The nanobody studied here covers a mostly helical face of a Ca2+-binding EF-hand superfamily protein from Bacillales. The surface mixes leucines and aromatic rings with glutamate, lysine and glutamine. The structures and the effects on binding described here are all computed, and none has been measured.

Target: MKIKKSKAERKRDRAILQQYHKKMTEDALNPLYEQFVKWKDGSLPYDELTDFIHQFHKHNQEIWKTFHYFDNEQLIFEAKKNN

Starting nanobody: QVQLQESGGGLVQAGGSLTLSCAVSGLIARLLNLGWFRQAPGKEREFVAAISPFDGSTYYTDSVKGRFTISRDNAKNTVFLQMNSLKPEDTAVYYCAASKNYLNVRNTGPSEYNYWGQGTQVTVSS

The predicted pose of the binder on its target:
Amino acid sequence: MKIKKSKAERKRDRAILQQYHKKMTEDALNPLYEQFVKWKDGSLPYDELTDFIHQFHKHNQEIWKTFHYFDNEQLIFEAKKNN
Amino acid sequence: QVQLQESGGGLVQAGGSLTLSCAVSGLIARLLNLGWFRQAPGKEREFVAAISPFDGSTYYTDSVKGRFTISRDNAKNTVFLQMNSLKPEDTAVYYCAASKNYLNVRNTGPSEYNYWGQGTQVTVSS
Repeated sequence: MKIKKSKAERKRDRAILQQYHKKMTEDALNPLYEQFVKWKDGSLPYDELTDFIHQFHKHNQEIWKTFHYFDNEQLIFEAKKNN
Repeated sequence: QVQLQESGGGLVQAGGSLTLSCAVSGLIARLLNLGWFRQAPGKEREFVAAISPFDGSTYYTDSVKGRFTISRDNAKNTVFLQMNSLKPEDTAVYYCAASKNYLNVRNTGPSEYNYWGQGTQVTVSS
């Protein structure tokens, strides 16, 4: 039997999930940012940067799948455990 | 948080084979570069192999190419190191490691890896 959540609990849960999604996305953006820095400084060729942009896109798609296909209760548990 | 636990270490004769396993916990596990490092007594932790989370791209240190194979099972959140044609110089504590830097499977520095297992001993006798 599923325990009903209050309106306040649902609002708190939504905020937790939004913050967790943001953290995962920013953790994925940081490695890409480092590659942009290398390209601007002349140490990374443009075609390698575009390959890294493509890899980020694949990674970000998996992040979105995590938040659209995984059970919200499991995600909230993991978010609270990591905070 | 990501937790890693190695298994499969032990004593093996030179020329033998051994498979190491690493159970990786956490929802983000499938998003990480996974790899193996090793540390022999009195030496620094040395890169062995890594595998990308998406296309399964692999990278190996030269001394293990053709003998070791890294693989991953994302459904089980497990990474493996199949070690064949083992030599006494392969004797070390083997560590499973994970990196948030998903963009570079060729990243061999230990400082680039965010999460570490506790290690499993592999001993190769002659």

Residues are numbered sequentially along each chain, not by an antibody scheme. The nanobody's CDR1 runs from the target's F70 and L75 toward H59 and E62, where CDR2 joins it, while CDR3 lies around P31, F52 and F56. Every substitution is made in the nanobody, and each trial starts from the baseline, the best design so far.

## Trial 1: L27A, Y102I, L103F

In CDR1, L27 rests against the target's F70, L75 and E78. In CDR3, Y102 hydrogen-bonds to the target's A28 backbone and lies against A28, P31, F56 and H59, while L103 meets P31, L32, F52 and Q55.

Replacing all three ranks far lower. The model cannot place the variant reliably, so there are no new contacts to read, and no single substitution can be blamed.

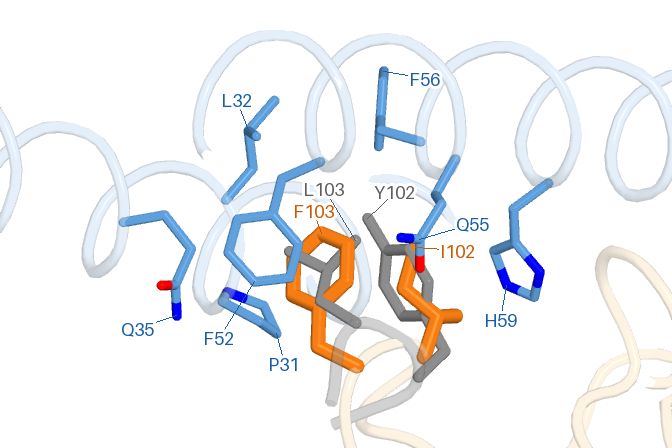
L103F and Y102I near the target's P31, F52, F56 and H59, with old side chains in gray, new ones in orange and target residues in blue. In every panel, a dashed line is a polar contact in that particular model; only those that persist from model to model count as bonds in the text.

## Trial 2: Y102L

Leucine alone replaces the tyrosine that spans the target's A28, F56 and H59. The result is a large predicted loss, again without a dependable binding position. Leucine is hydrophobic but has neither a flat ring nor a hydrogen-bonding group, which suggests that this site needs more than a greasy side chain.

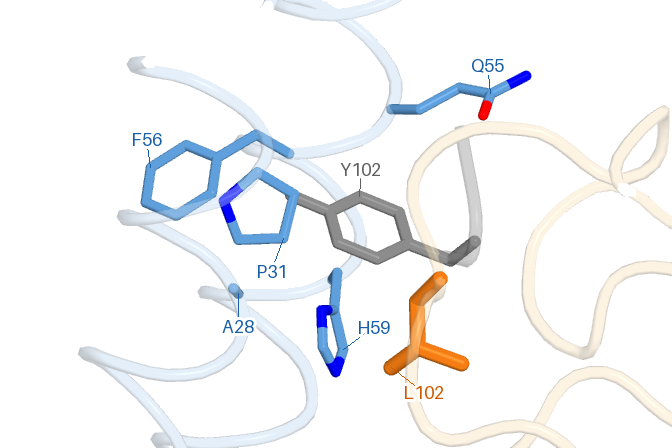
Y102L beside the target's A28, P31, F56 and H59.

## Trial 3: I28M, F54Y, D55S

I28 in CDR1 touches the target's M24. In CDR2, F54 leans on H59 and E62, and D55 has no persistent partner.

The combination ranks higher and becomes the baseline. M28 reaches the target's Y20 and T66 as well as M24. Y54 lies against K58 and H59 and hydrogen-bonds to the histidine, while S55 stays out of contact. Methionine's longer, flexible chain may fill its site better, but the credit belongs to the set.

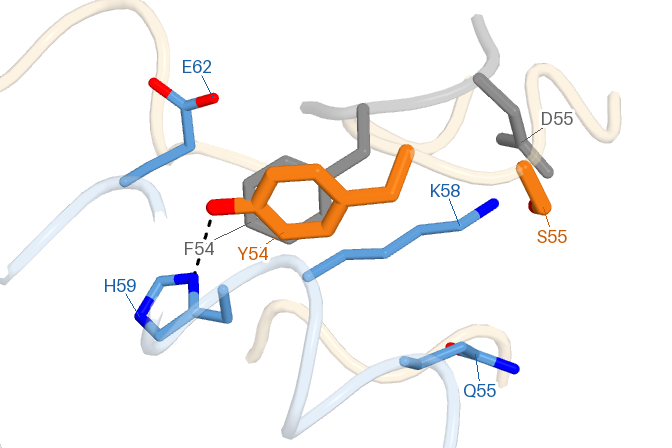
F54Y and D55S with the target's Q55, K58, H59 and E62.

## Trial 4: Y54H

Histidine takes the place of the tyrosine that contacts the target's K58 and H59. The ranking is essentially unchanged, and the baseline keeps Y54. H54 preserves those contacts, hydrogen bond included, and also touches E62. A smaller ring can apparently do the same job.

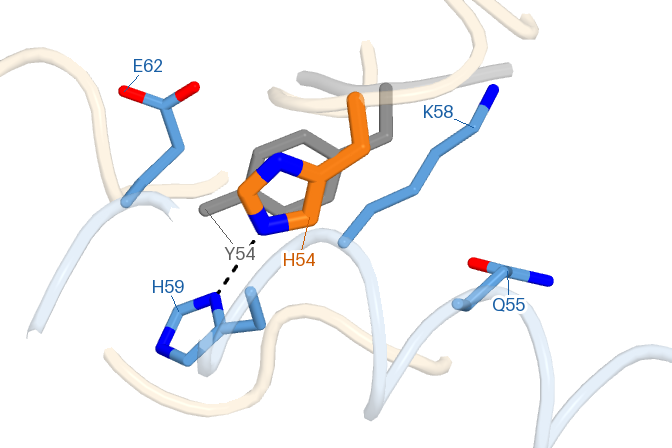
Y54H next to the target's K58, H59 and E62.

## Trial 5: L31T

L31 in CDR1 sits against the target's H59 and E62. With threonine there, the design comes out ahead in the prediction and becomes the baseline.

T31 keeps the same partners, but its neighbors shift. M28 trades the target's Y20 for E62 and I63, Y54 reaches Q55, and R30 gives up a hydrogen bond to the E62 backbone. A smaller, more polar side chain probably suits this polar patch and may give the loop room to settle.

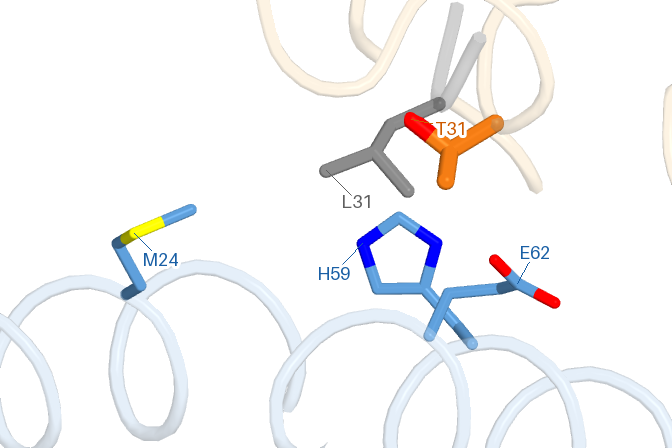
L31T with the target's M24, H59 and E62.

## Trial 6: L103A

This substitution trims the leucine nestled among the target's P31, L32, F52 and Q55. The variant ranks worse. A103 reaches only F52, so a lone methyl group likely leaves too much of this largely hydrophobic pocket empty.

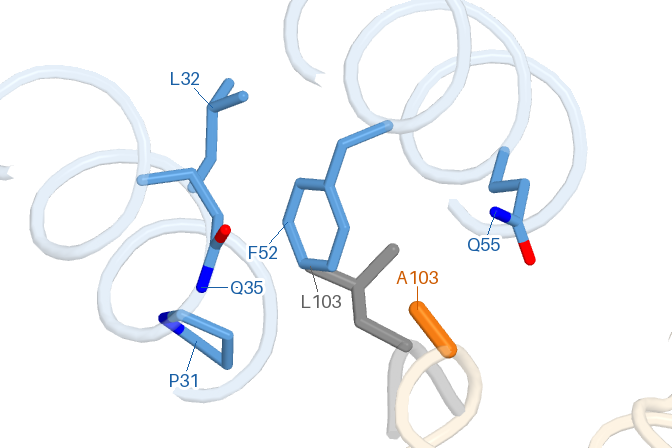
L103A among the target's P31, L32, F52 and Q55.

## Trial 7: T31D, Y54W, S55Q

T31 contacts the target's H59 and E62. Y54 lies along Q55, K58 and H59, hydrogen-bonding to the last, and S55 now touches the target's Q55.

Together, the substitutions come out far behind in the prediction. D31 gains a hydrogen bond to H59 but puts a negative charge beside E62. W54 retains only K58, and the nanobody's new glutamine still touches the target's Q55. Charge repulsion and an oversized ring are both plausible causes, and the trial cannot separate them.

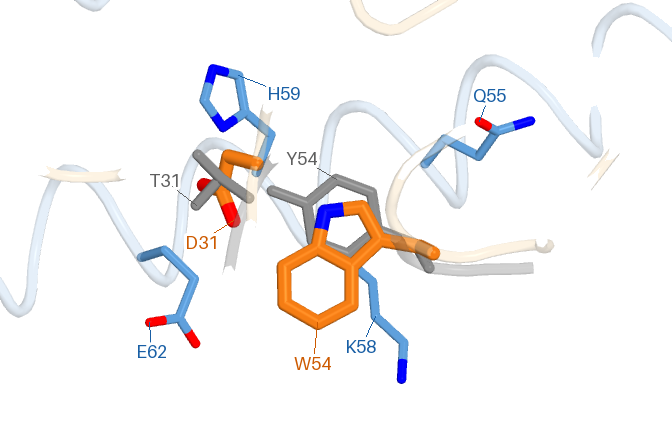
Y54W and T31D near the target's Q55, K58, H59 and E62.

## Trial 8: Y54H

Histidine returns, this time on the baseline carrying T31, where Y54 contacts the target's Q55, K58 and H59. It is predicted to be harmless but no improvement, so Y54 stays. H54 reproduces the tyrosine's contacts and its hydrogen bond to H59, which probably explains the tie.

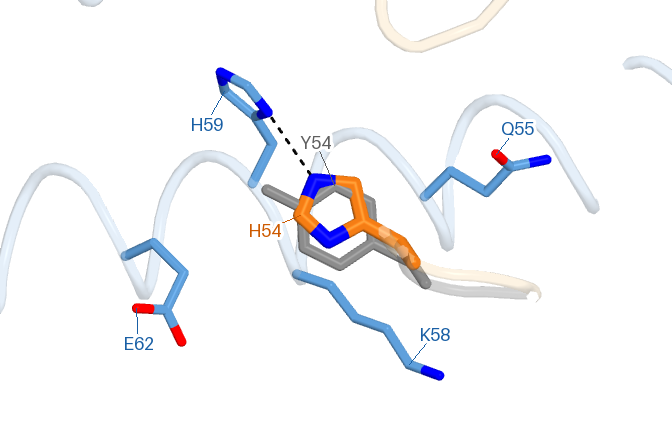
Y54H alongside the target's Q55, K58 and H59.

## Trial 9: R30M, Y102H, L103R

R30 in CDR1 forms a salt bridge with the target's E62. Y102 hydrogen-bonds to the A28 backbone, and L103 occupies the pocket by L32 and F52.

This variant ranks far lower, and its placement on the target is uncertain. It removes a charge pair, shortens the side chain at 102 and brings a charge to a hydrophobic site. Any of these could be responsible.

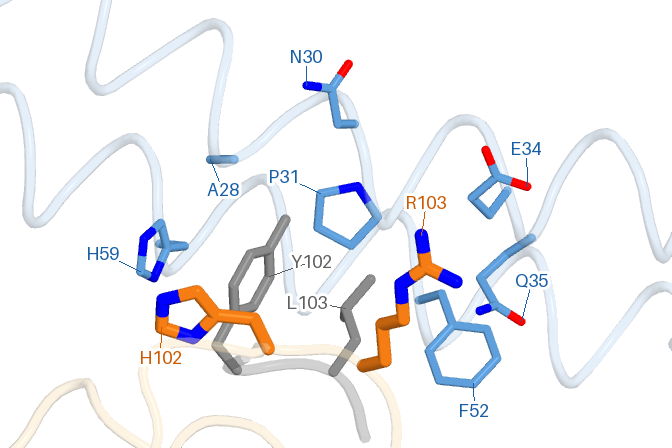
Y102H and L103R, laid onto the earlier design's pose, near the target's A28, P31, F52 and H59.

## Trial 10: L103T

Threonine replaces the leucine that touches the target's P31, L32, F52 and Q55. The prediction stays about level, and L103 is retained.

T103 keeps P31 and F52 and picks up Q35, while the nanobody's N101 meets P31 and Y102 meets Q55. Threonine's branched side chain covers more than alanine does, and with help from its neighbors that may be enough.

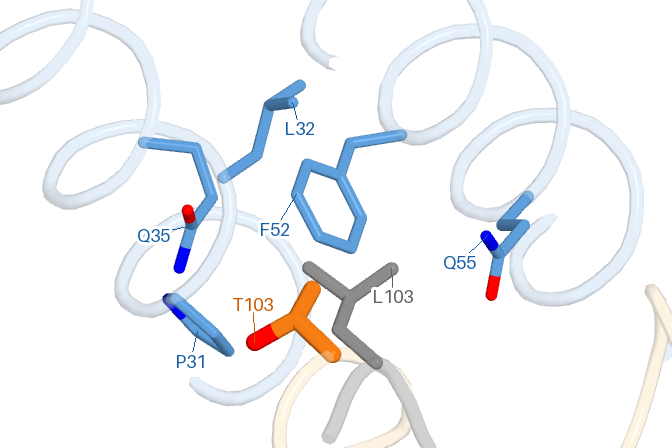
L103T with the target's P31, Q35 and F52.

## Trial 11: L27M, T31V, L103W

L27 lies on the target's F70, L75 and E78, T31 on H59 and E62, and L103 in the pocket by F52. Changing them together brings a large predicted loss.

M27 adds the target's Y20 and T66, V31 keeps threonine's partners, and W103 touches only P31 and F52. Tryptophan may be too bulky for the pocket, though the other substitutions could contribute. The wider reach at position 27 does not rescue the design.

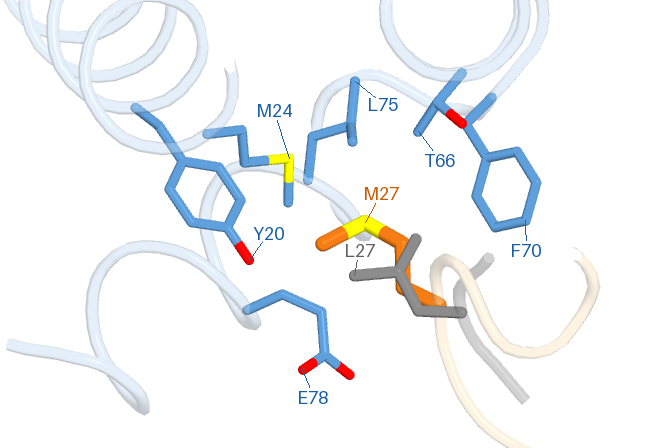
L27M surrounded by the target's Y20, T66, F70, L75 and E78.

## Trial 12: R30N, Y54L, Y102F

Each of the original residues makes a polar contact with the target: R30 with E62, Y54 with H59, and Y102 with the A28 backbone.

The variant ranks far worse. N30 hydrogen-bonds to E62 in place of the salt bridge. L54 touches H59 and hydrogen-bonds to K58 through its own backbone. F102 still lies against A28, F56 and H59 but has no hydroxyl to bond with A28. Given trial 2, that hydroxyl is a reasonable suspect, though its effect is not isolated.

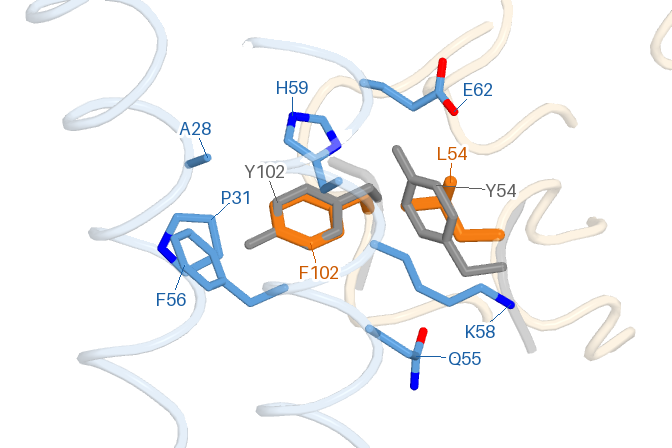
Y102F and Y54L near the target's A28, F56, K58 and H59.

## Trial 13: N33T

N33 in CDR1 makes no lasting contact with the target. Threonine here is predicted to be helpful and joins the baseline.

T33 does not touch the target either, although the nanobody's Q1 gains a hydrogen bond to the target's N82. The local contacts do not explain the result. An effect on loop shape is one possibility.

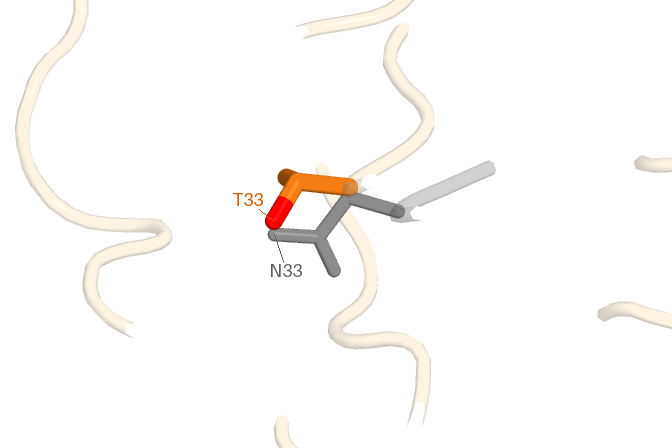
N33T, with no target residue close enough to be drawn.

## Trial 14: L103Q

Glutamine replaces the leucine among the target's P31, L32, F52 and Q55. The design ranks lower.

Q103 keeps P31 and F52 and forms hydrogen bonds to Q35 and the F52 backbone, but loses L32 and Q55. Since threonine is tolerated, polarity alone is an unlikely explanation. A longer side chain with an amide tip may fit poorly, or cost more to strip of water than its new bonds repay.

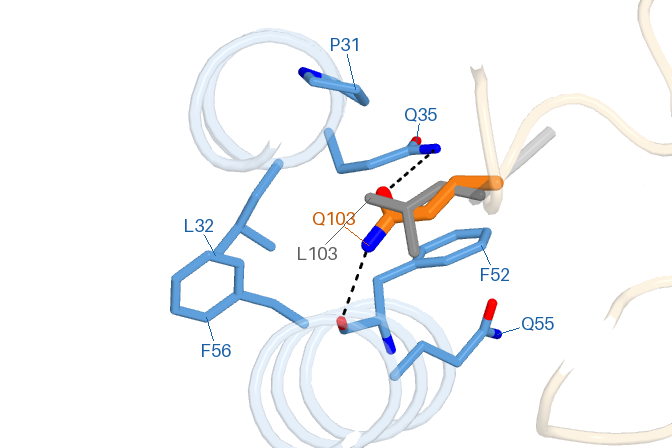
L103Q with the target's P31, Q35 and F52.

## Trial 15: Y54F

This substitution removes the hydroxyl from the ring lying along the target's Q55, K58 and H59. The ranking holds about steady, and the baseline keeps tyrosine.

F54 touches the same residues without the hydrogen bond to H59, so the ring seems to matter more than the bond. This hints that the predicted gain in trial 3 owed more to I28M or D55S.

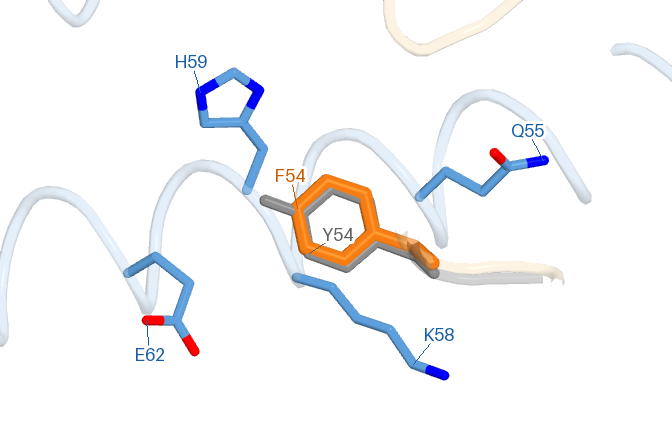
Y54F against the target's Q55, K58 and H59.

## Trial 16: Y102W

Tryptophan replaces the tyrosine that hydrogen-bonds to the target's A28 backbone and rests on A28, F56 and H59. It is predicted to be very harmful.

W102 keeps all these contacts and adds Q55, but neighboring L103 loses the target's L32 and Q55 and gains Q35. The larger ring may crowd the site and nudge the leucine aside. A ring and a hydrogen bond are evidently not enough, and shape probably counts too.

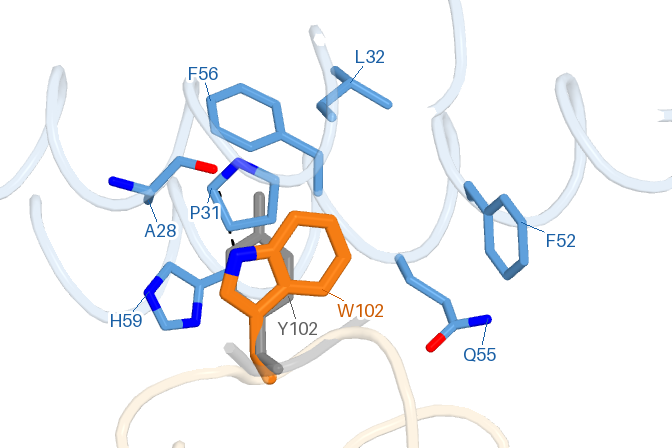
Y102W among the target's A28, Q55, F56 and H59.

## The final design

The best design overall comes from trial 13 and carries I28M, L31T, N33T, F54Y and D55S. It ranks far higher than the starting nanobody, and its interface is predicted with confidence.

Final nanobody: QVQLQESGGGLVQAGGSLTLSCAVSGLMARTLTLGWFRQAPGKEREFVAAISPYSGSTYYTDSVKGRFTISRDNAKNTVFLQMNSLKPEDTAVYYCAASKNYLNVRNTGPSEYNYWGQGTQVTVSS

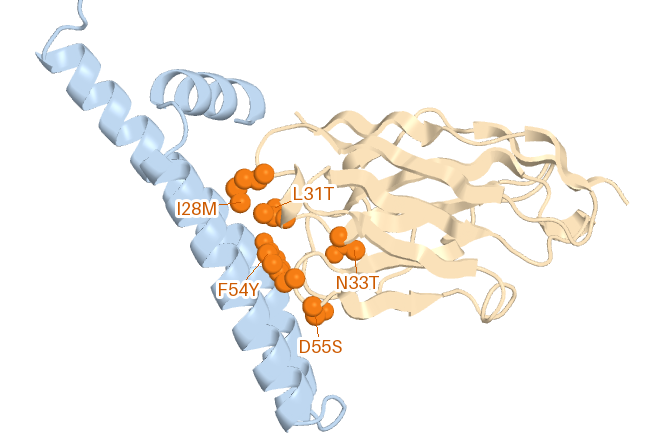
The whole final complex, with the target in pale blue, the nanobody in pale orange and side chains that differ from the start as orange spheres.

## What this target wants

Above all, the predictions favor tyrosine at nanobody position 102, bonded to the target's A28 backbone and lying against F56 and H59. Every variant that replaces it ranks far lower. Beside it, position 103 suits a branched side chain of modest size, leucine or threonine, against the target's P31 and F52.

In CDR1, the favored design has L27 on the target's F70 and L75, and M28 between M24 and I63, although neither choice is tested alone. Threonine is preferred to leucine at 31, next to the target's H59 and E62, and to asparagine at 33, away from the contact surface. In CDR2, position 54 accepts tyrosine, phenylalanine or histidine against the target's K58 and H59, with or without a hydrogen bond.

The predictions argue against leucine or tryptophan at 102, and against alanine or glutamine at 103. An acid at 31, tryptophan at 54 or 103, and the loss of R30 also call for caution, though they appear only in combinations. Throughout, fit seems a better guide to predicted binding than added contacts.